Client: How does a binder grip a surface where greasy side chains lie among acidic ones? My target is a DUF3997 domain-containing protein from Pseudomonadota, and my binder is a nanobody.

Target: MTAWRRALLLVMAGFLSSCSLFDSGVEWRGGPYALLWIDTPENVSLARDEGEGSWDVLVDSTVFAVGWDGRYLVAKQHPEGNRGTTSYFIVDTATRSPQGAVRETVTGPLTAPAFEQKAMAMALPAFSTVLDHLQ

Starting nanobody: EVQLVESGGGLVQPGRSLTLSCAASGFPVSRYITGWYRQAPGKQRELVAAIVNSSANPIDSVRGRFTISRDNAKNSIYLQMNSLRPEDTALYYCARISIYIGGGPGLDYWGQGTQVTVSS

Predicted structure:
């Protein structure tokens, strides 16, 4: 059994107009990384753009703060949109598989104290972008 | 290599239930947008339900009857179909869904499909 990479069938590009299930937007972009929402603007995720509409979601919703220094991404998340809880994530964007393909290392969920310890040890960037309405 | 293998289709009577399964390989279902499409003879393929982040998003015509779910440990996606009707007869595809910002959803990868036939 095989999945087909389409190359094919264009009906997708031309006739998805009747499907209004998905709207989408980007709240922040740094290189191939973005704070992306789909369908529900409040459900913001940290994802890597793989091209051709393909997205690799690195930190699930709801991400409300991010920082990036070119290697380390840091993110704050309300798990499942629960504003009473904040989880912290660290993404090392420089790691690769043994075959050399991109394979970010995601560390988290972390508590604030655990994140602070790692932030000092690794000289992590500040959370320079905050989506105030999702705080 | 990305692969999506659907199973669980069959012939069922109206009003009955069926669970479709999709075993994915070559990518983690937890990190990609996935869902189910269906295509009836002579009709265009239509999205049935998708998982976006942690949210299930069924289309209106099946809302309340179909439930999409995901098991990250088994790298699998499921479609629970209840109260089946003859108009649900179609070939059902598991898919990894592409999102073009400012556009609609598309198909990145899909399986061969599993047939669901609802008839008395």
């Amino acid at each position: 059994m095989t999945a087909w990479r389409r190359a094919l069938l264009l009906v997708m590009a031309g006739f998805l107009s009747s499907c209004s299930l998905f709207d989408s937007g980007v709240e922040w972009r740094g290189g191939p990384y973005a704070l992306l929402w789909i369908d529900t603007p409040e459900n913001v995720s940290l994802a890597r753009d793989e091209g051709e509409g393909s997205w690799d979601v690195l930190v699930d919703s709801t991400v409300f703060a991010v920082g990036w220094d070119g290697r380390y991404l840091v993110a704050k998340q309300h798990p499942e949109g629960n504003r009473g809880t904040t989880s912290y994530f660290i993404v090392d964007t420089a790691t690769r598989s043994p075959q050399g393909a991109v394979r970010e290392t995601v560390t988290g969920p972390l508590t604030a104290p655990a994140f602070e310890q790692k932030a000092m040890a690794m000289a992590l960037p500040a959370f320079s972008t905050v989506l105030d309405h999702l705080q | 290599e990305v692969q999506l293998v659907e199973s669980g289709g069959g012939l069922v009577q109206p009003g009955r239930s069926l669970t479709l399964s999709c075993a994915a390989s070559g990518f983690p279902v937890s990190r990609y947008i996935t869902g189910w499409y269906r295509q009836a003879p002579g009709k265009q393929r239509e999205l049935v339900a998708a998982i976006v982040n942690s949210s299930a998003n069924p289309i209106d015509s099946v809302r309340g009857r179909f439930t999409i779910s995901r098991d990250n440990a088994k790298n699998s996606i499921y479609l629970q179909m209840n109260s089946l009707r003859p108009e649900d007869t179609a070939l059902y595809y598991c898919a990894r869904i592409s999102i073009y910002i400012g556009g609609g959803p598309g198909l990145d990868y899909w399986g061969q499909g599993t047939q669901v036939t609802v008839s008395s």

Consultant: It has to cover the hydrophobic groups while giving the charges partners or access to water. Here the target presents Phe22, Ile38 and Trp55 alongside Glu50, Asp56 and Asp60. All structures and outcomes are computed, with no measured affinities behind them. Numbering runs sequentially along each chain, without an antibody scheme.

Client: What happens with p.Arg31Glu and p.Pro105Ile in the nanobody?

Consultant: Predicted affinity falls. Binder Arg31 starts with salt bridges to target Asp56 and Glu104, while binder Pro105 rests on target Phe22. This design has no reliable pose. Glutamate plausibly repels those acids, but either change could be responsible.

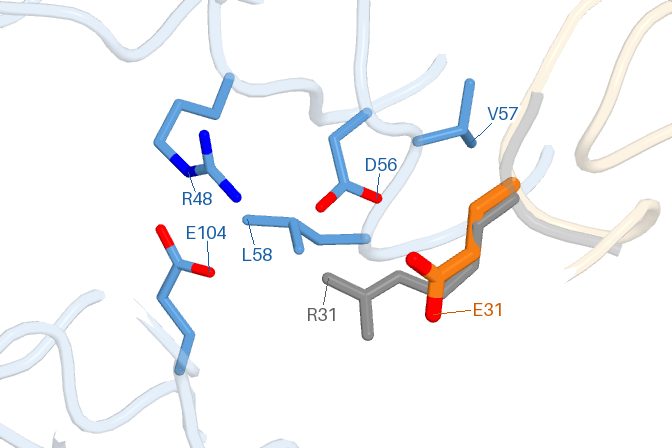
The p.Arg31Glu change is overlaid on the earlier pose near target Asp56 and Glu104, with the old side chain gray, the new one orange and target residues blue. The close-ups each come from a single predicted structure, whose polar contacts are dashed; the discussion ignores those that don't recur across predictions.

Client: And p.Arg31Leu with p.Tyr100Phe?

Consultant: That design is predicted to bind worse than the start. Its placement is uncertain, but leucine cannot form salt bridges, and phenylalanine lacks the hydroxyl through which binder Tyr100 bonds to the backbone of target Glu52. Either loss may matter.

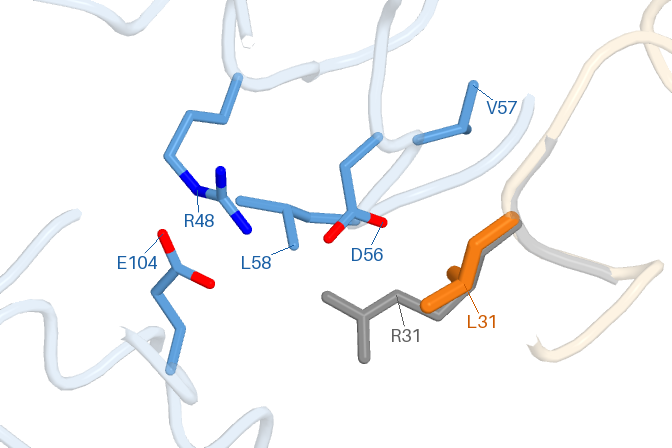
The p.Arg31Leu change is overlaid on the earlier pose near target Asp56, Val57 and Glu104.

Client: What about p.Ile99Asp alone?

Consultant: Predicted affinity falls below that of the start. Binder Ile99, in CDR3, lies against target Phe22 and Ile38. No dependable pose emerges, but burying a carboxylate among those hydrophobic groups is probably costly.

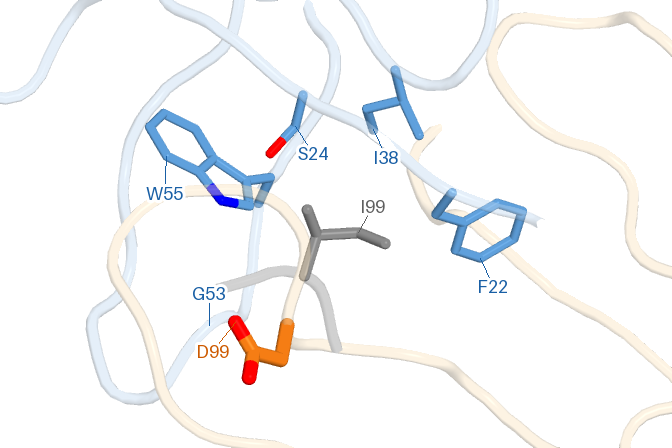
The p.Ile99Asp change is overlaid on the earlier pose beside target Phe22, Ile38 and Trp55.

Client: How do p.Ser54Gly and p.Arg96Thr fare?

Consultant: The pair is predicted to bind worse, so the start remains the running best. Binder Ser54 originally hydrogen-bonds to target Asp60, and binder Arg96 to the target's own Ser54. Shortening them may forfeit those bonds, though the new geometry is unresolved.

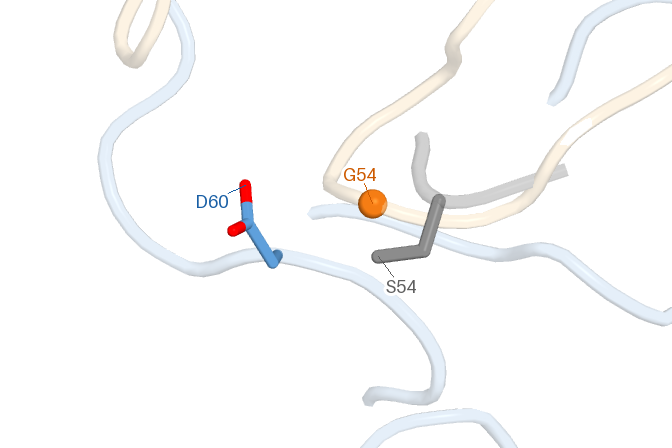
The p.Ser54Gly change appears beside target Asp60.

Client: What does p.Asn57Lys do?

Consultant: Predicted affinity rises sharply, making this the running best. Binder Asn57, in CDR2, has no lasting contact, whereas lysine lies against target Phe22 and forms a salt bridge with target Asp39. A hydrocarbon stem with a positive tip seems well suited to this mixed surface. Binder Asn53 also gains contacts with target Asn43 and Ser61.

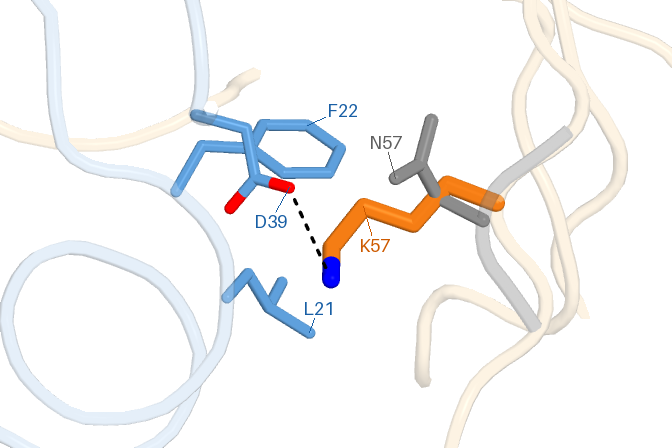
The p.Asn57Lys change appears with target Leu21, Phe22 and Asp39.

Client: Keeping Lys57, what about p.Pro58Tyr and p.Pro105Ser?

Consultant: This design is predicted to bind better, and both changes carry forward. Binder position 58 makes no persistent contact either way, and Ser105 keeps proline's contact with target Phe22 but not Leu21. The nanobody shifts, bringing its Lys57 onto target Leu21 and its Tyr100 backbone into a bond with target Ser24. Replacing the prolines may let the backbone settle, but neither change can be credited alone.

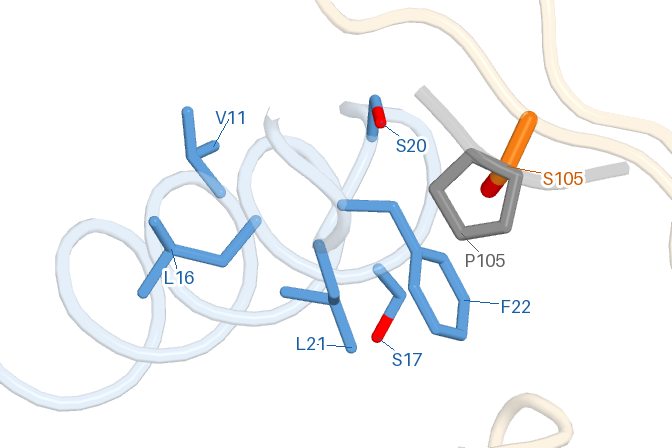
The p.Pro105Ser change appears near target Ser20, Leu21 and Phe22.

Client: And p.Arg31Phe with p.Asp108Gly?

Consultant: Predicted affinity falls steeply. Binder position 31 loses its salt bridge to target Asp56 and its bonds to target Val57, while binder position 108 releases target Ser54. The pose moves, and binder Tyr32 loses contacts too, suggesting a wider disturbance of CDR1.

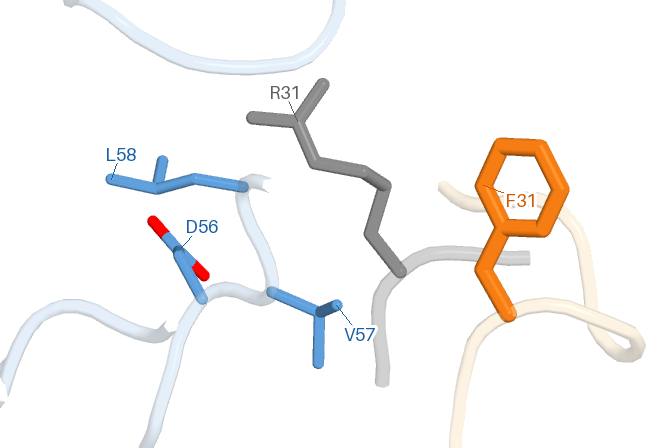
The p.Arg31Phe change appears beside target Asp56, Val57 and Leu58.

Client: What comes of p.Gly104Ser and p.Ser105Tyr?

Consultant: The design is predicted to bind far worse. In the running best, binder Gly104 grazes target Ser20 and Phe22, and binder Ser105 sits against that same ring. Extra bulk may crowd this loop, although there is no trustworthy pose to confirm it.

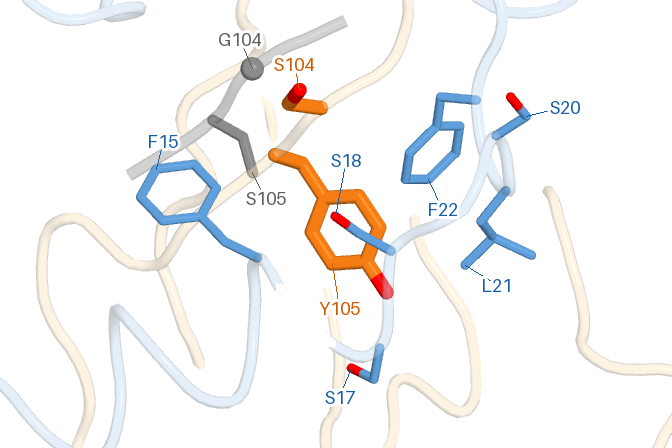
The p.Gly104Ser and p.Ser105Tyr changes appear near target Ser20, Leu21 and Phe22.

Client: How about p.Asn53Gly with p.Ser105Val?

Consultant: There is a large fall in predicted affinity. Binder Asn53 hydrogen-bonds to target Ser45 and the backbone of target Asn43, whereas glycine only brushes target Asp60. The pose alters and neighbouring CDR2 contacts disappear. Binder Val105 still meets target Phe22, so I suspect the missing amide, though it is not isolated.

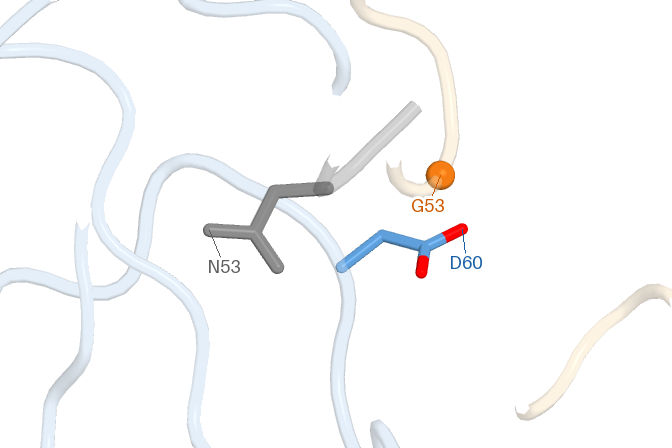
The p.Asn53Gly change appears near target Asp60, with the old binder overlaid on the new pose.

Client: And p.Asn53Arg with p.Tyr100Ser?

Consultant: This one is predicted to bind much worse, and it cannot be placed reliably. Arginine may be too long to reproduce the asparagine's bonds, while serine lacks the ring that binder Tyr100 lays against target Glu52 and Gly53.

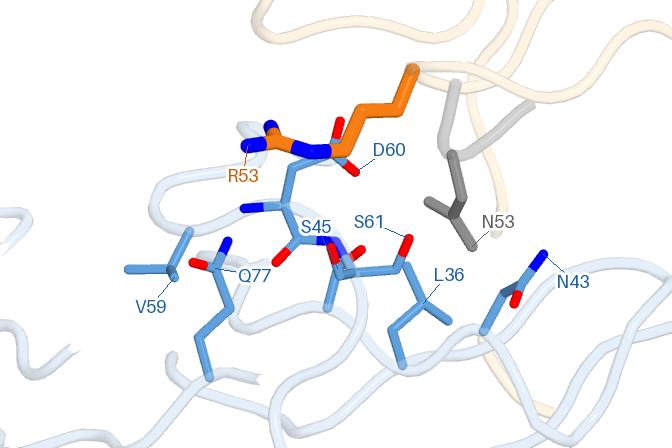
The p.Asn53Arg change is overlaid on the earlier pose near target Asn43, Ser45 and Ser61.

Client: What does p.Gly103Ala do?

Consultant: Predicted affinity falls. Binder Gly103 skims target Ser20, Phe22 and Ser24, while alanine just reaches target Cys19. Binder Tyr100 loses its backbone bond to target Ser24, yet binder Ile101 gains packing. These mixed contacts don't clearly explain the result.

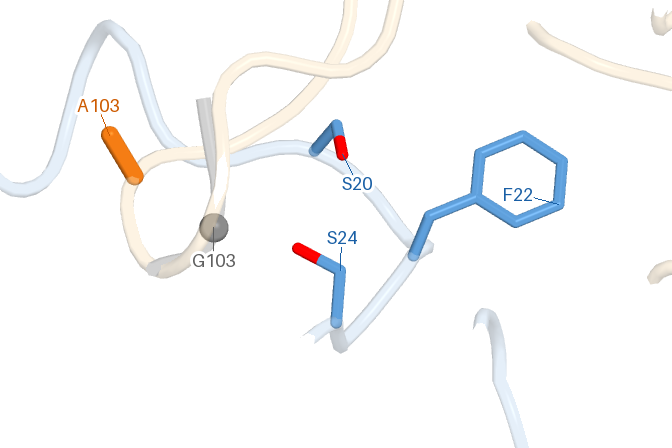
The p.Gly103Ala change appears with target Ser20, Phe22 and Ser24.

Client: What about p.Arg31Ser with p.Tyr32Arg?

Consultant: Predicted affinity falls a long way. Binder Ser31 still bonds to target Asp56, and binder Arg32 takes over the salt bridge. However, Arg32 sits near the like charge of target Arg48 and lacks tyrosine's contacts with target Glu50. The pose shifts and sheds contacts elsewhere, so moving the charge along CDR1 appears to be a poor trade.

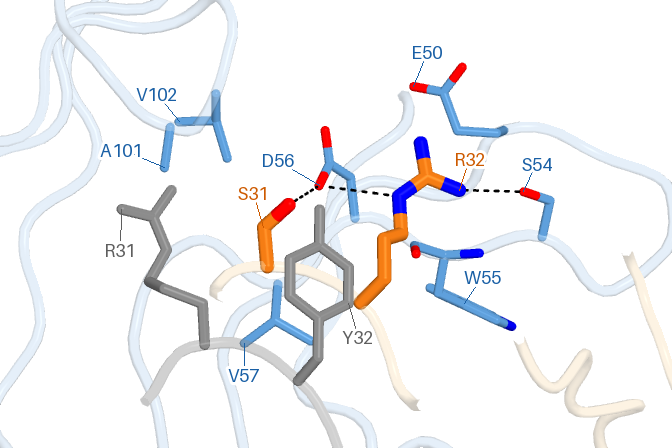
The p.Arg31Ser and p.Tyr32Arg changes appear with target Glu50, Trp55 and Asp56.

Client: And p.Ile33Trp with p.Ser54Gly?

Consultant: The design is predicted to bind better and becomes the running best. Binder Ile33 reaches only target Ile38, whereas tryptophan spans target Leu36, Ile38, Trp55 and Val57, plausibly burying more hydrophobic surface. Binder Gly54 holds target Asp60 through its backbone. As the pose adjusts, binder Asn53 gains contacts, while binder Ile99 and Tyr100 give up some backbone bonding. This comparison cannot divide the credit.

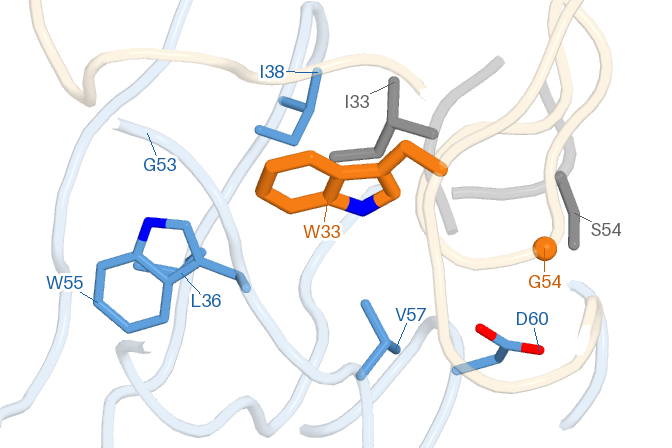
The p.Ile33Trp and p.Ser54Gly changes appear with target Leu36, Ile38, Trp55, Val57 and Asp60.

Client: From there, what does p.Trp33Leu do?

Consultant: Predicted affinity falls sharply. Leucine, like isoleucine, reaches only target Ile38, and some CDR2 contacts go too. Because this change stands alone, it suggests that the broad indole ring supplies coverage that a smaller hydrophobic side chain cannot.

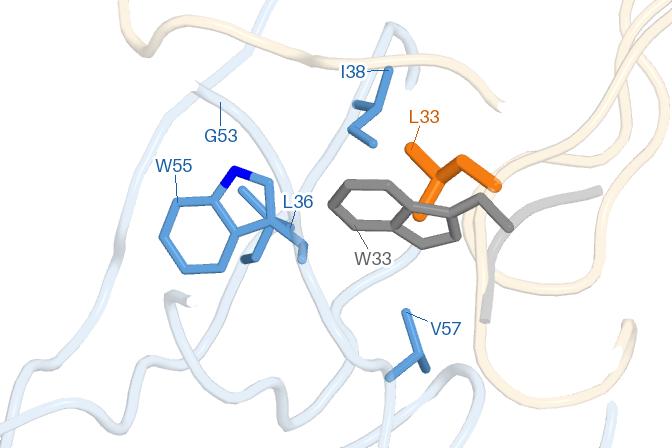
The p.Trp33Leu change appears with target Leu36, Ile38, Trp55 and Val57.

Client: How do p.Arg96Tyr and p.Asp108Glu fare?

Consultant: The design is predicted to bind far worse than the running best. Binder Arg96 and Asp108 both hydrogen-bond to target Ser54. That arrangement may depend on side-chain length as well as charge, but no convincing pose shows what replaces it.

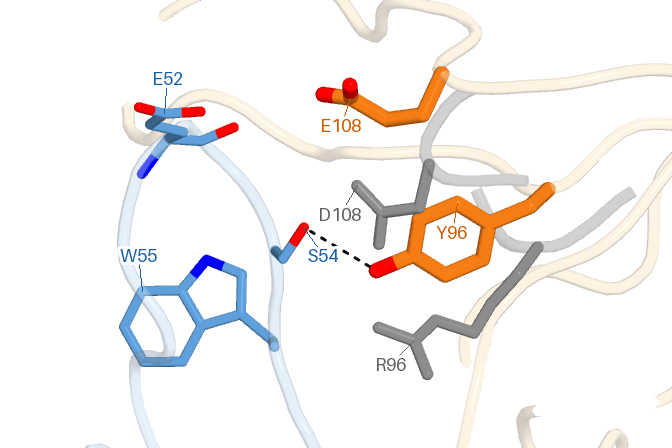
The p.Arg96Tyr and p.Asp108Glu changes appear near target Glu52, Ser54 and Trp55.

Client: And p.Gly54Arg with p.Asp108Pro?

Consultant: Predicted affinity falls heavily. Binder Arg54 trades the backbone bond to target Asp60 for contacts with target Ser61 and Glu80, and binder Pro108 loses the bond to target Ser54. The nanobody repositions, with losses at its Arg31 and Asn53, so the new contacts apparently fail to compensate.

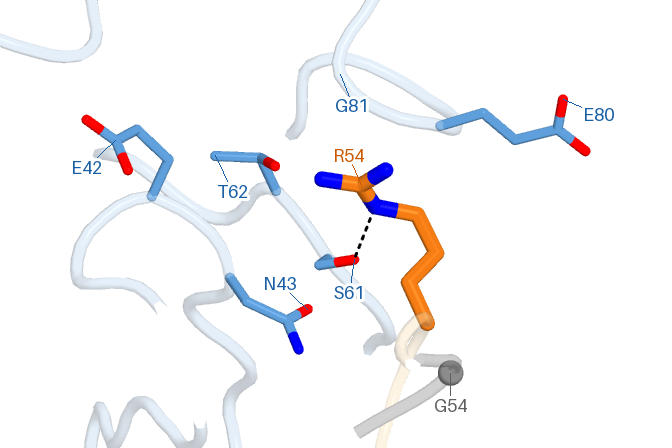
The p.Gly54Arg change appears near target Ser61 and Glu80, with the old binder overlaid on the new pose.

Client: Which design ranks highest overall?

Consultant: The one carrying p.Ile33Trp, p.Ser54Gly, p.Asn57Lys, p.Pro58Tyr and p.Pro105Ser. It is predicted to bind far better than the start, with a confidently modelled interface.

Its sequence is: EVQLVESGGGLVQPGRSLTLSCAASGFPVSRYWTGWYRQAPGKQRELVAAIVNGSAKYIDSVRGRFTISRDNAKNSIYLQMNSLRPEDTALYYCARISIYIGGGSGLDYWGQGTQVTVSS

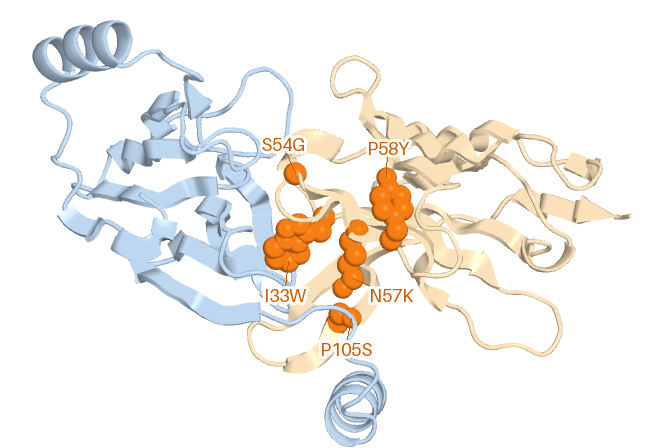
The whole final complex shows the target in pale blue and the binder in pale orange, with side chains that differ from the start as orange spheres.

Client: So what does this target want from a binder?

Consultant: The predictions favor broad hydrophobic coverage with well-placed positive charges. Single changes give the clearest support for binder Trp33 across target Leu36, Ile38, Trp55 and Val57, binder Lys57 at target Phe22 and Asp39, and binder Ile99 against target Phe22 and Ile38. They also favor glycine over alanine at binder position 103.

Paired changes argue less directly for the polar contacts. These are binder Arg31 with target Asp56, binder Tyr32 with target Glu50, binder Asn53 with target Asn43 and Ser45, binder Tyr100 with target Glu52, and binder Arg96 and Asp108 with target Ser54.

On the binder, the predictions favor avoiding an acid at 99 or a smaller aliphatic residue at 33. More tentatively, they favor keeping the positive charge at 31 and avoiding bulk at 54, 104 and 105.